# Designing a minibinder against a DUF6838 family protein

A phenylalanine, the second of an adjacent pair on a target loop, is the landmark of this site. Its neighbours include serine, threonine and aspartates, so the surface mixes aromatic rings with polar and charged groups. The target is a DUF6838 family protein from an uncultured Oscillibacter species.

Target sequence: MREGTILPADITGAVVERLKEAFPGEKVYTDLAPRDFERPSNMVELVKLGFDPLSHGMSGVELLYKVKITTFPAVDEVHASHLPVLDLRSLLVMGAFAAGYIRVKDRAPKVQSIEADTSFFDCAVVTLTLALTLDRADFVGPELYELMQNLELQVRVKKENDT

The starting design is a helical minibinder of 86 residues: SFIGLISPEAAERLIEKYGRPYFEGKAPYLVALAMRDELIQELIAAGRIESDGEGKVSLADQLIIRQVLRELMAQAYREYKAEQAQ

Predicted complex (target, then binder):
């Protein structure tokens, strides 16, 4: 039960892994592409996290994760993308999630919505909204606080060992 | 042409502000994002597109934005190359 707690990083990690499967050989960046990033590629950012504590008859909570996927096609010598290629990449990104679910640990968050915005010059943005229903008992503040403290301790031990 | 959806003054300003940084900068996609955001405001002010209360634009407006961006960047490239030839 405790290993079934889904952290925000588990959500973005699952999206990254799905993109690696859908776009073999392409890099997937998290949060920021470096200054000399590769093309073609994808970038994943978690842009919103929310929940509804009263959903599902007061016994569950619904977590909503909004994930932004920026897809970068190859560009020509003037840094322009070919518009049909940009459109096709946008469709392929959305298609990577067409099953309507993503596996994350022992859960399968549902794809609530997926939208593409191609109003960019050299990339497109696909916004993925994932919904995950959890038991209210799994989302209790004191227990989450203990998890946070344990993660902070693990980070400090790793930093001291790496120094 | 799609660049005519904004004033010549707005087009000149966008090209001057974003052209060289895009072609010489180390993060062109960030420059393009900033240029896009400013172009959207110009298109709204000119009554060419609308955004909702969350900043979303319709699919039809998205197509307008990207076409204007492409024409602006094509002109920016021509000006950049002309400057290098001087």
């Amino acid at each position: 039960m405790r290993e079934g707690t889904i952290l925000p990083a588990d959500i973005t990690g699952a999206v990254v892994e799905r993109l690696k499967e859908a776009f073999p050989g392409e890099k997937v960046y998290t949060d920021l592409a470096p200054r000399d990033f590769e093309r073609p590629s994808n970038m994943v950012e978690l842009v919103k996290l929310g929940f509804d504590p009263l959903s599902h008859g007061m016994s569950g909570v619904e977590l909503l994760y909004k994930v932004k996927i920026t897809t970068f096609p190859a560009v020509d010598e003037v840094h322009a993308s070919h518009l049909p290629v940009l459109d096709l990449r946008s469709l392929l990104v959305m298609g990577a999630f067409a099953a309507g679910y993503i596996r994350v640990k022992d859960r399968a968050p549902k794809v609530q919505s997926i939208e593409a915005d191609t109003s960019f010059f050299d990339c497109a943005v696909v916004t993925l909204t994932l919904a995950l229903t959890l038991d209210r008992a799994d989302f209790v503040g004191p227990e989450l606080y203990e998890l946070m403290q344990n993660l902070e301790l693990q980070v400090r031990v790793k930093k001291e060992n790496d120094t | 042409s799609f660049i005519g959806l904004i004033s010549p003054e707005a087009a000149e300003r966008l090209i001057e502000k974003y052209g060289r940084p895009y072609f010489e900068g180390k993060a062109p996609y960030l420059v393009a994002l900033a240029m896009r955001d400013e172009l959207i405001q110009e298109l709204i002010a000119a009554g060419r597109i609308e955004s909702d209360g969350e900043g979303k634009v319709s699919l039809a407006d998205q197509l307008i934005i990207r076409q204007v961006l492409r024409e602006l960047m094509a002109q920016a490239y021509r000006e950049y190359k002309a400057e290098q030839a001087q």

All structures and binding outcomes here come from computation, and none has been measured. Each variant is built on the best design so far, called the parent, and compared with it. Substitutions are always in the binder, and target residues are labelled as such.

## Variant 1

If Gln67Ile and Arg70Met are the only differences from the parent, does binding stay the same?

Result: No, it is predicted to fall sharply. In the parent's third helix, Arg70 hydrogen-bonds to the backbone of target Ser81 and rests against target Leu83 and Phe121, while Gln67 only grazes that leucine. Methionine cannot supply arginine's polar contacts, a possible cause, but the variant yields no reliable complex to inspect.

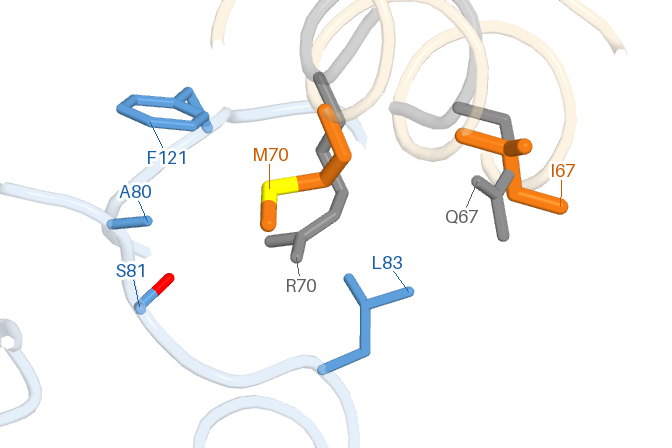
Arg70Met and Gln67Ile near target Ser81, Leu83 and Phe121, with old side chains gray, new ones orange and target residues blue. Only one of the repeated predictions is pictured each time, with dashes for its possible hydrogen bonds; the text counts only contacts that most of the models share.

## Variant 2

Do Tyr29Trp, Gln62Asn, Arg70Tyr and Met73Val cost any binding?

Result: Yes, much of the predicted binding is lost, and the binder's placement becomes uncertain. The parent's loop residue Tyr29 lies against target Ala33, Phe37 and Phe72. On helix 3, Gln62 bonds to the backbone of target Thr118, while Arg70 and Met73 touch target Phe121. With so many contacts disturbed, no single substitution can be blamed.

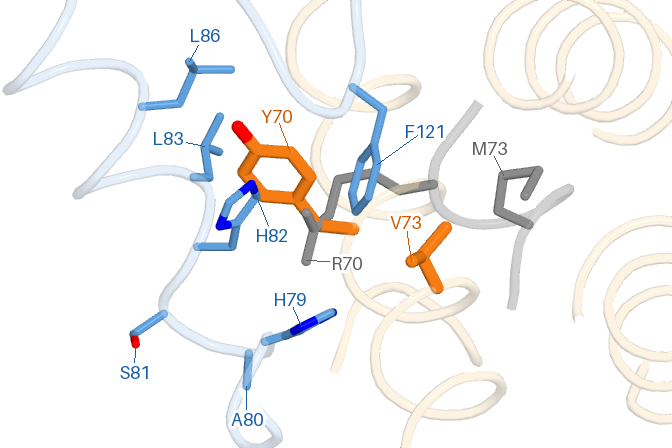
Arg70Tyr and Met73Val near target Ser81, Leu83 and Phe121.

## Variant 3

Is binding better after Tyr29Lys, Arg36Met, Gln62Thr and Gln67Leu?

Result: No, it is predicted to be far worse, with no dependable bound arrangement. The variant gives up the ring of Tyr29, the reach of Gln62 and the charge that pairs Arg36, on helix 2, with target Asp117. Any of these losses could matter.

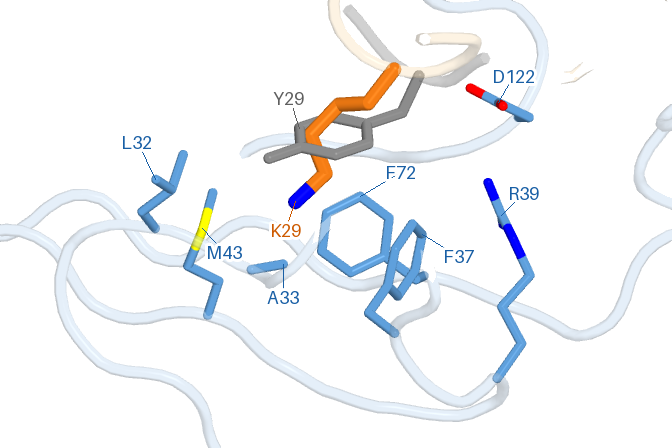
Tyr29Lys laid onto the parent's pose, near target Ala33, Phe37 and Phe72.

## Variant 4

With Leu33Glu as the only difference, does binding remain the same?

Result: No, predicted binding increases. Leu33, on helix 2, lies against target Phe120. Glutamate keeps that contact and adds a salt bridge to target Lys68, which likely explains the gain: its methylene groups suit the ring, and its carboxylate suits the lysine.

Nearby, Gln62 gains a hydrogen bond to target Thr118 as Arg66 loses one, and Arg36 releases the backbone of target Ser119. This variant becomes the parent.

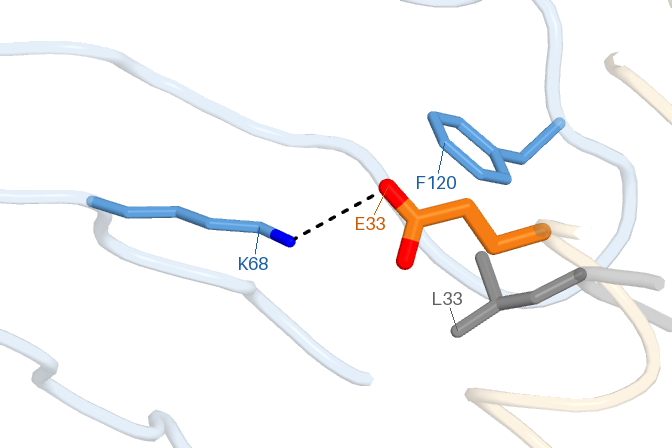
Leu33Glu beside target Lys68 and Phe120.

## Variant 5

Is there a cost to Gln62Asp and Ile65Asn?

Result: Yes, the predicted loss is large, and no trustworthy complex emerges. In the parent, both helix 3 residues touch target Ser119, and Gln62 also meets target Asp117 and Thr118. An aspartate may be repelled by target Asp117, while asparagine removes nonpolar surface, but the two effects cannot be separated.

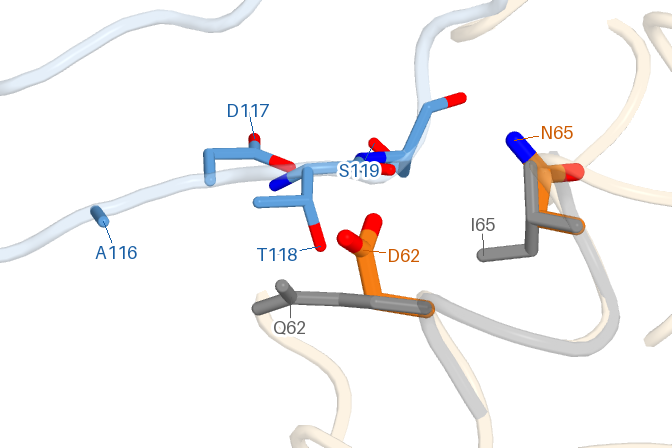
Gln62Asp and Ile65Asn laid onto the parent's pose, near target Asp117, Thr118 and Ser119.

## Variant 6

Does Arg66Lys improve binding, or not?

Result: It does not; modelled binding is worse. On helix 3, lysine keeps arginine's salt bridge to target Asp87 and its contacts with target Leu83 and Ser119. It also bonds to target Thr118, while Gln62 loses its bond to that side chain. This exchange may be unfavorable, but the contacts do not clearly explain the decline.

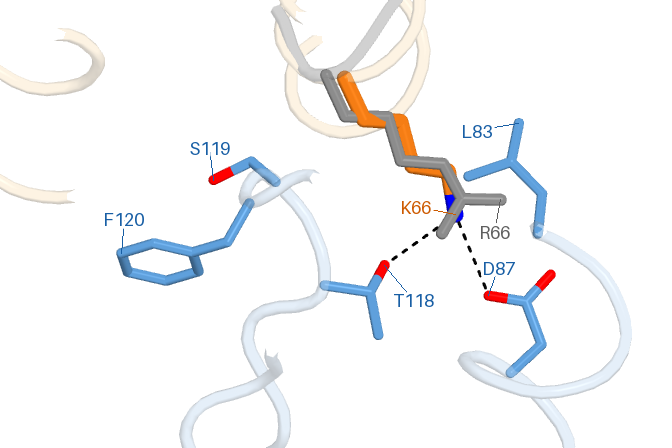
Arg66Lys among target Leu83, Asp87, Thr118 and Ser119.

## Variant 7

If only Tyr22Phe and Leu59His are introduced, is binding unchanged?

Result: Yes, it is predicted to stay about the same. Without its hydroxyl, residue 22 on helix 1 loses a hydrogen bond to target Asp122, but the ring still meets target His79 and Phe121, so the hydroxyl appears dispensable. Residue 59, on helix 3, only brushes target Thr118 in either form. The parent is retained.

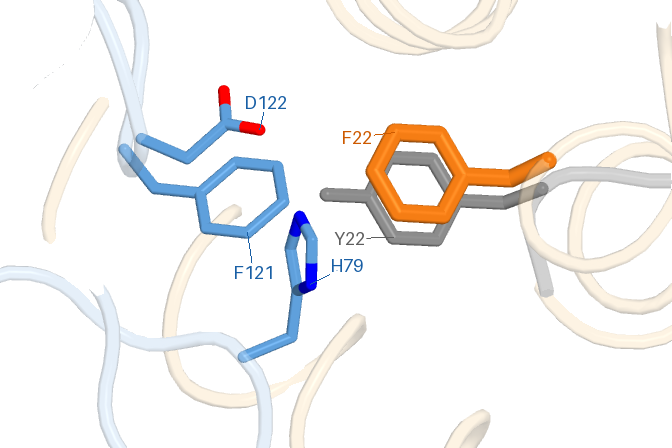
Tyr22Phe beside target His79, Phe121 and Asp122.

## Variant 8

Does Gln62Phe cost anything in binding?

Result: Yes, computed binding drops steeply, leaving no convincing placement. Gln62 hydrogen-bonds to both the backbone and the side chain of target Thr118. A phenyl ring can do neither, and is probably too bulky for this polar spot beside target Asp117 and Ser119.

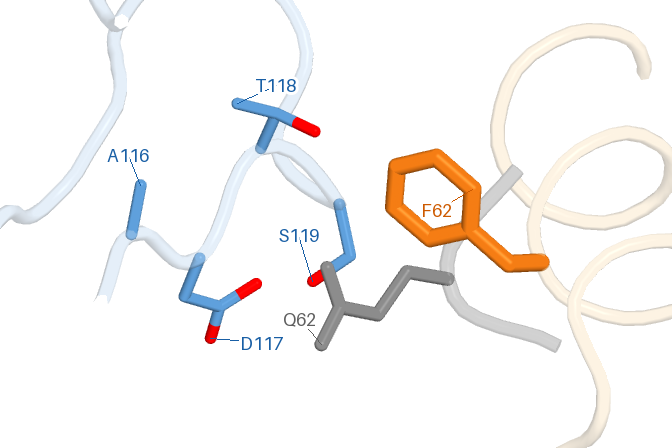
Gln62Phe beside target Asp117, Thr118 and Ser119.

## Variant 9

Is binding stronger with Tyr22Trp, Leu30Phe, Glu33Arg and Leu69Met?

Result: No, it is expected to be much weaker. Arg33 trades the salt bridge with target Lys68 for one with target Glu45 and a hydrogen bond to target Thr70. Trp22 bonds to target His79 but leaves target Phe121, which residue 69 still touches. Loop residue 30 makes no lasting contact before or after. The new polar bonds apparently fail to offset the combined changes.

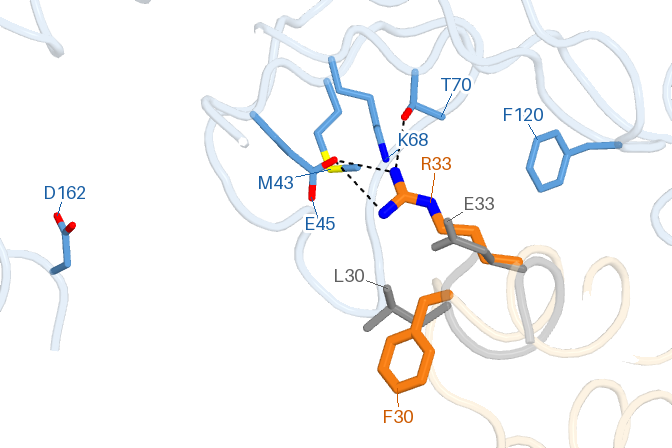
Glu33Arg and Leu30Phe with target Glu45, Lys68, Thr70 and Phe120.

## Variant 10

Would binding remain the same with Arg36Leu alone?

Result: No, predicted binding decreases greatly, and the complex cannot be modelled with confidence. Arg36 forms a salt bridge with target Asp117, hydrogen-bonds to target Ser119 and lies against target Phe120. Leucine offers only nonpolar contact, which suggests that this position needs arginine's charge, reach or hydrogen bonding.

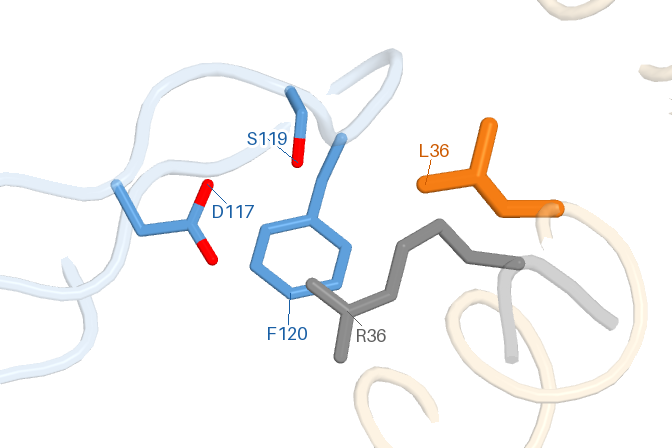
Arg36Leu near target Asp117, Ser119 and Phe120.

## Variant 11

Is any binding lost with Arg66Ile?

Result: Yes, a great deal in the prediction, which finds no reliable binding mode. Short, branched and uncharged, isoleucine cannot replace the salt bridge to target Asp87. Together with the milder decline for lysine, this suggests that positive charge matters here and that arginine presents it better.

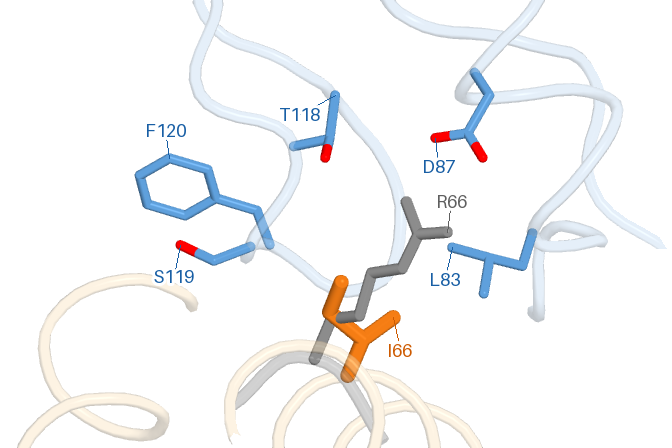
Arg66Ile near target Leu83, Asp87 and Ser119.

## Variant 12

Is binding better after Glu33Asp, or not?

Result: Not better; it is computed to be worse. Aspartate still touches target Phe120 but loses the salt bridge to target Lys68, probably because it is one methylene shorter. The hydrogen bond to the side chain of target Thr118 also passes from Gln62 back to Arg66. Matching the charge seems insufficient without the reach.

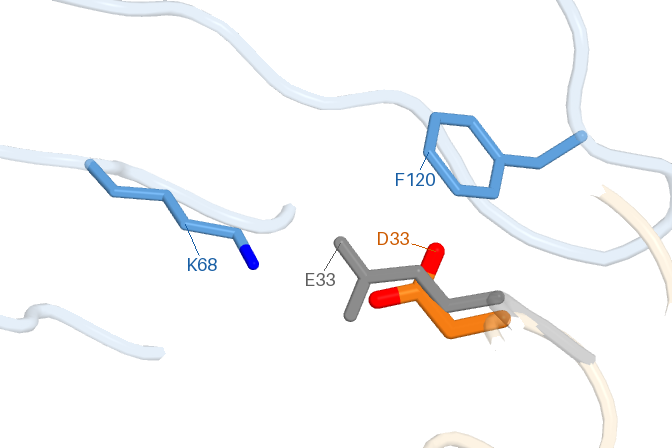
Glu33Asp beside target Lys68 and Phe120.

## Variant 13

If Pro21Leu, Tyr29Phe, Lys56Arg and Gln62Ala come together, does binding hold steady?

Result: No, modelled binding falls a long way. Residue 29 loses its hydrogen bond to the backbone of target Ala33 and all its packing, loop residue 56 loses its salt bridge to target Glu115, and residue 62 lets go of target Asp117, Thr118 and Ser119. Residue 21, on helix 1, has no stable contact either way. Even the conservative replacements lose their partners, though perhaps because of the accompanying changes.

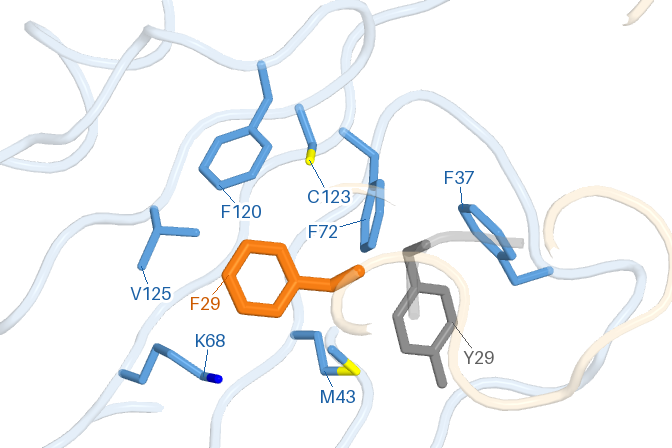
Tyr29Phe with target Phe37, Met43 and Phe72.

## Variant 14

Do Tyr22Phe, Ala32Ser, Leu59His and Leu63Glu carry a binding cost?

Result: No, the design gains predicted binding. On helix 2, Ala32 hardly reaches the target, whereas serine touches target Phe121 and hydrogen-bonds to target Asp122, the partner that residue 22 gives up. His59 and Glu63, on helix 3, make no persistent contact, and Arg36 regains the backbone of target Ser119.

Since Tyr22Phe and Leu59His are about neutral together in variant 7, the gain points to the other two substitutions. The contacts favor Ser32, but it is not tested alone. All four are carried forward.

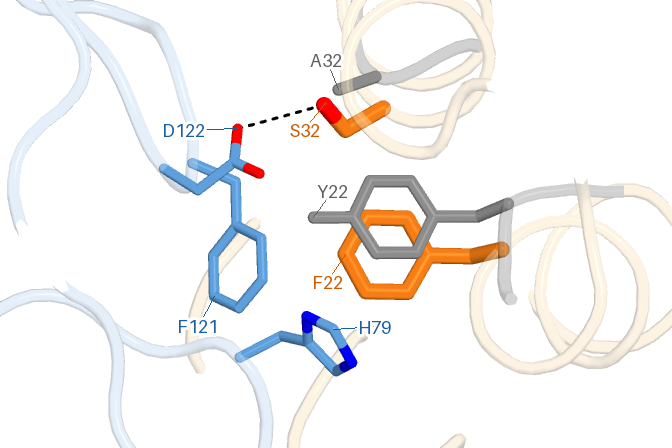
Tyr22Phe and Ala32Ser beside target His79, Phe121 and Asp122.

## Variant 15

Do Glu16Arg and Ala27Gly make binding better?

Result: Better, yes, according to the prediction. Residue 16, on helix 1, stays out of the interface. In the loop, Ala27 has no regular partner, but Gly27 bonds through its backbone to target Arg35.

Contacts shift around it: Phe23, Tyr29 and Leu30 pick up target Val78, Arg35 and Phe37, respectively, while Phe22, Lys26 and Tyr29 leave target Phe121, Arg35 and Phe72. Glycine's backbone freedom may let the loop resettle, although a contribution from Arg16 cannot be excluded. Both substitutions enter the parent.

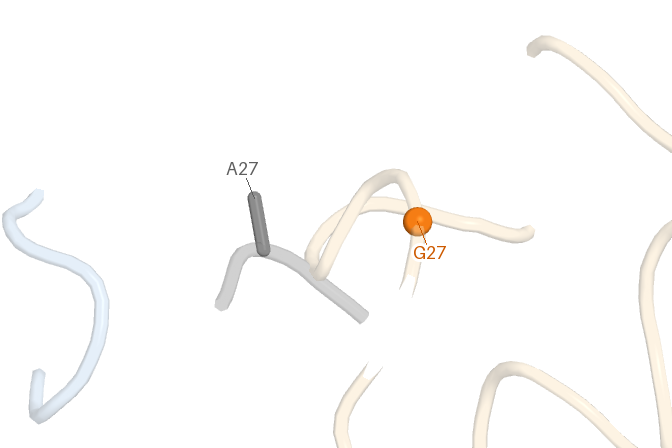
Ala27Gly, with the earlier binder laid onto the new pose.

## Variant 16

With only Phe22Gln and Leu69Phe changed, is binding the same?

Result: No, it is predicted to decrease greatly. Gln22 still touches target His79, while residue 69 on helix 3 keeps target Phe121 but loses target Phe120. Val31 and Ser32 also part from target Phe121, and Gln62 from target Asp117. The larger side chain at 69 may push the target loop away, but losing the ring at 22 could also contribute.

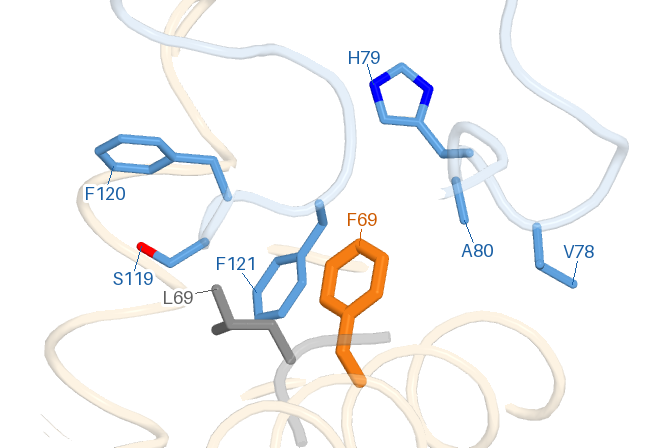
Leu69Phe near target His79, Phe120 and Phe121.

## Variant 17

Does Ser32Trp cost any binding?

Result: Yes, the computed loss is large. Tryptophan touches target Phe72, Phe120, Asp122 and Cys123, but gives up serine's hydrogen bond to that aspartate. Both it and Val31 lose contact with target Phe121. The bulky indole probably prevents a close fit that a small residue allows.

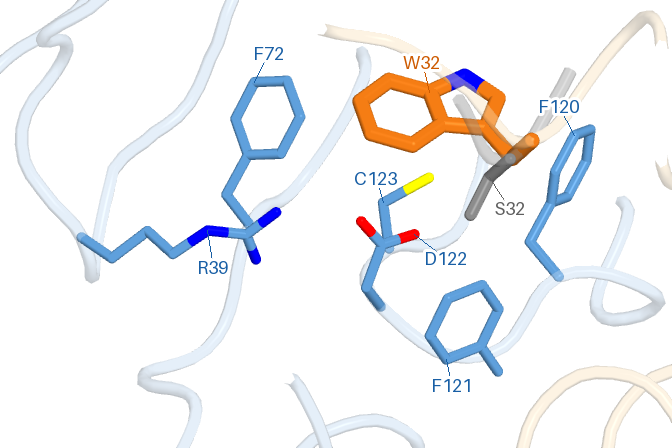
Ser32Trp among target Phe72, Phe120, Phe121, Asp122 and Cys123.

## Variant 18

Is binding improved by Gly27Gln and His59Tyr?

Result: No, it is predicted to be worse. Gln27 rests against target Arg35 and bonds to the backbone of target Ala33, but glycine's backbone bond to that arginine disappears. Leu30 leaves target Phe37 and Phe72, and Phe22 and Tyr29 return to earlier contacts. Residue 59 only skims target Thr118 either way, so the loop change is the likelier cause, though it is not isolated. The parent stands.

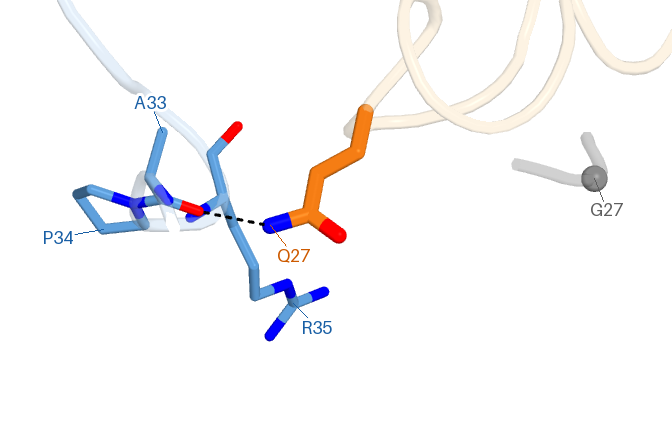
Gly27Gln near target Ala33, Pro34 and Arg35, with the parent laid onto the new pose.

## The final design

The best design is variant 15, which carries Glu16Arg, Tyr22Phe, Ala27Gly, Ala32Ser, Leu33Glu, Leu59His and Leu63Glu. It is predicted to bind far better than the start, and its interface is modelled with confidence.

Final sequence: SFIGLISPEAAERLIRKYGRPFFEGKGPYLVSEAMRDELIQELIAAGRIESDGEGKVSHADQEIIRQVLRELMAQAYREYKAEQAQ

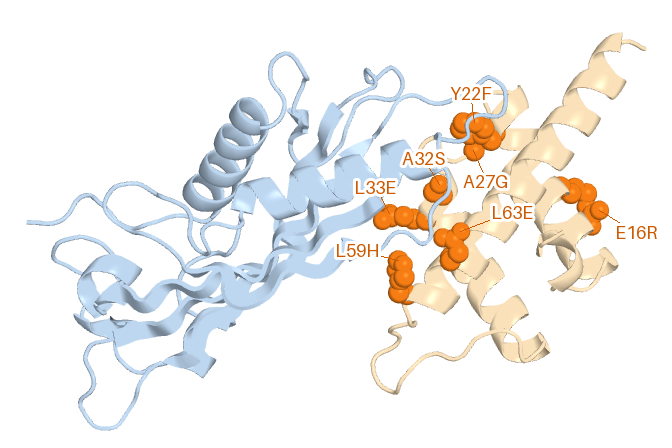
The whole final complex, with the target pale blue, the binder pale orange and side chains that differ from the start as orange spheres.

## What this target wants from a binder

The predictions favor a binder that surrounds target Phe120 and Phe121 and places long polar side chains around them. Binder Val31, Leu69, Arg70 and Met73 help cover the rings. Arginines at 36 and 66 pair with target Asp117 and Asp87, glutamate at 33 reaches target Lys68, and glutamine at 62 hydrogen-bonds to target Thr118. Single substitutions support each of these four polar choices.

Small residues appear to suit the close approaches: serine at 32 beside target Asp122, and glycine at 27 beside target Arg35. Aromatic rings cover the flanks, with Tyr29 against target Phe37 and either phenylalanine or tyrosine at 22 against target His79. These preferences are less certain because they rest mostly on combined substitutions.

The predictions argue against nonpolar replacements at 36, 62 and 66, and against tryptophan's bulk at 32. Even Glu33Asp and Arg66Lys lower predicted binding, so the favored side chains match their partners in length and shape as well as in charge.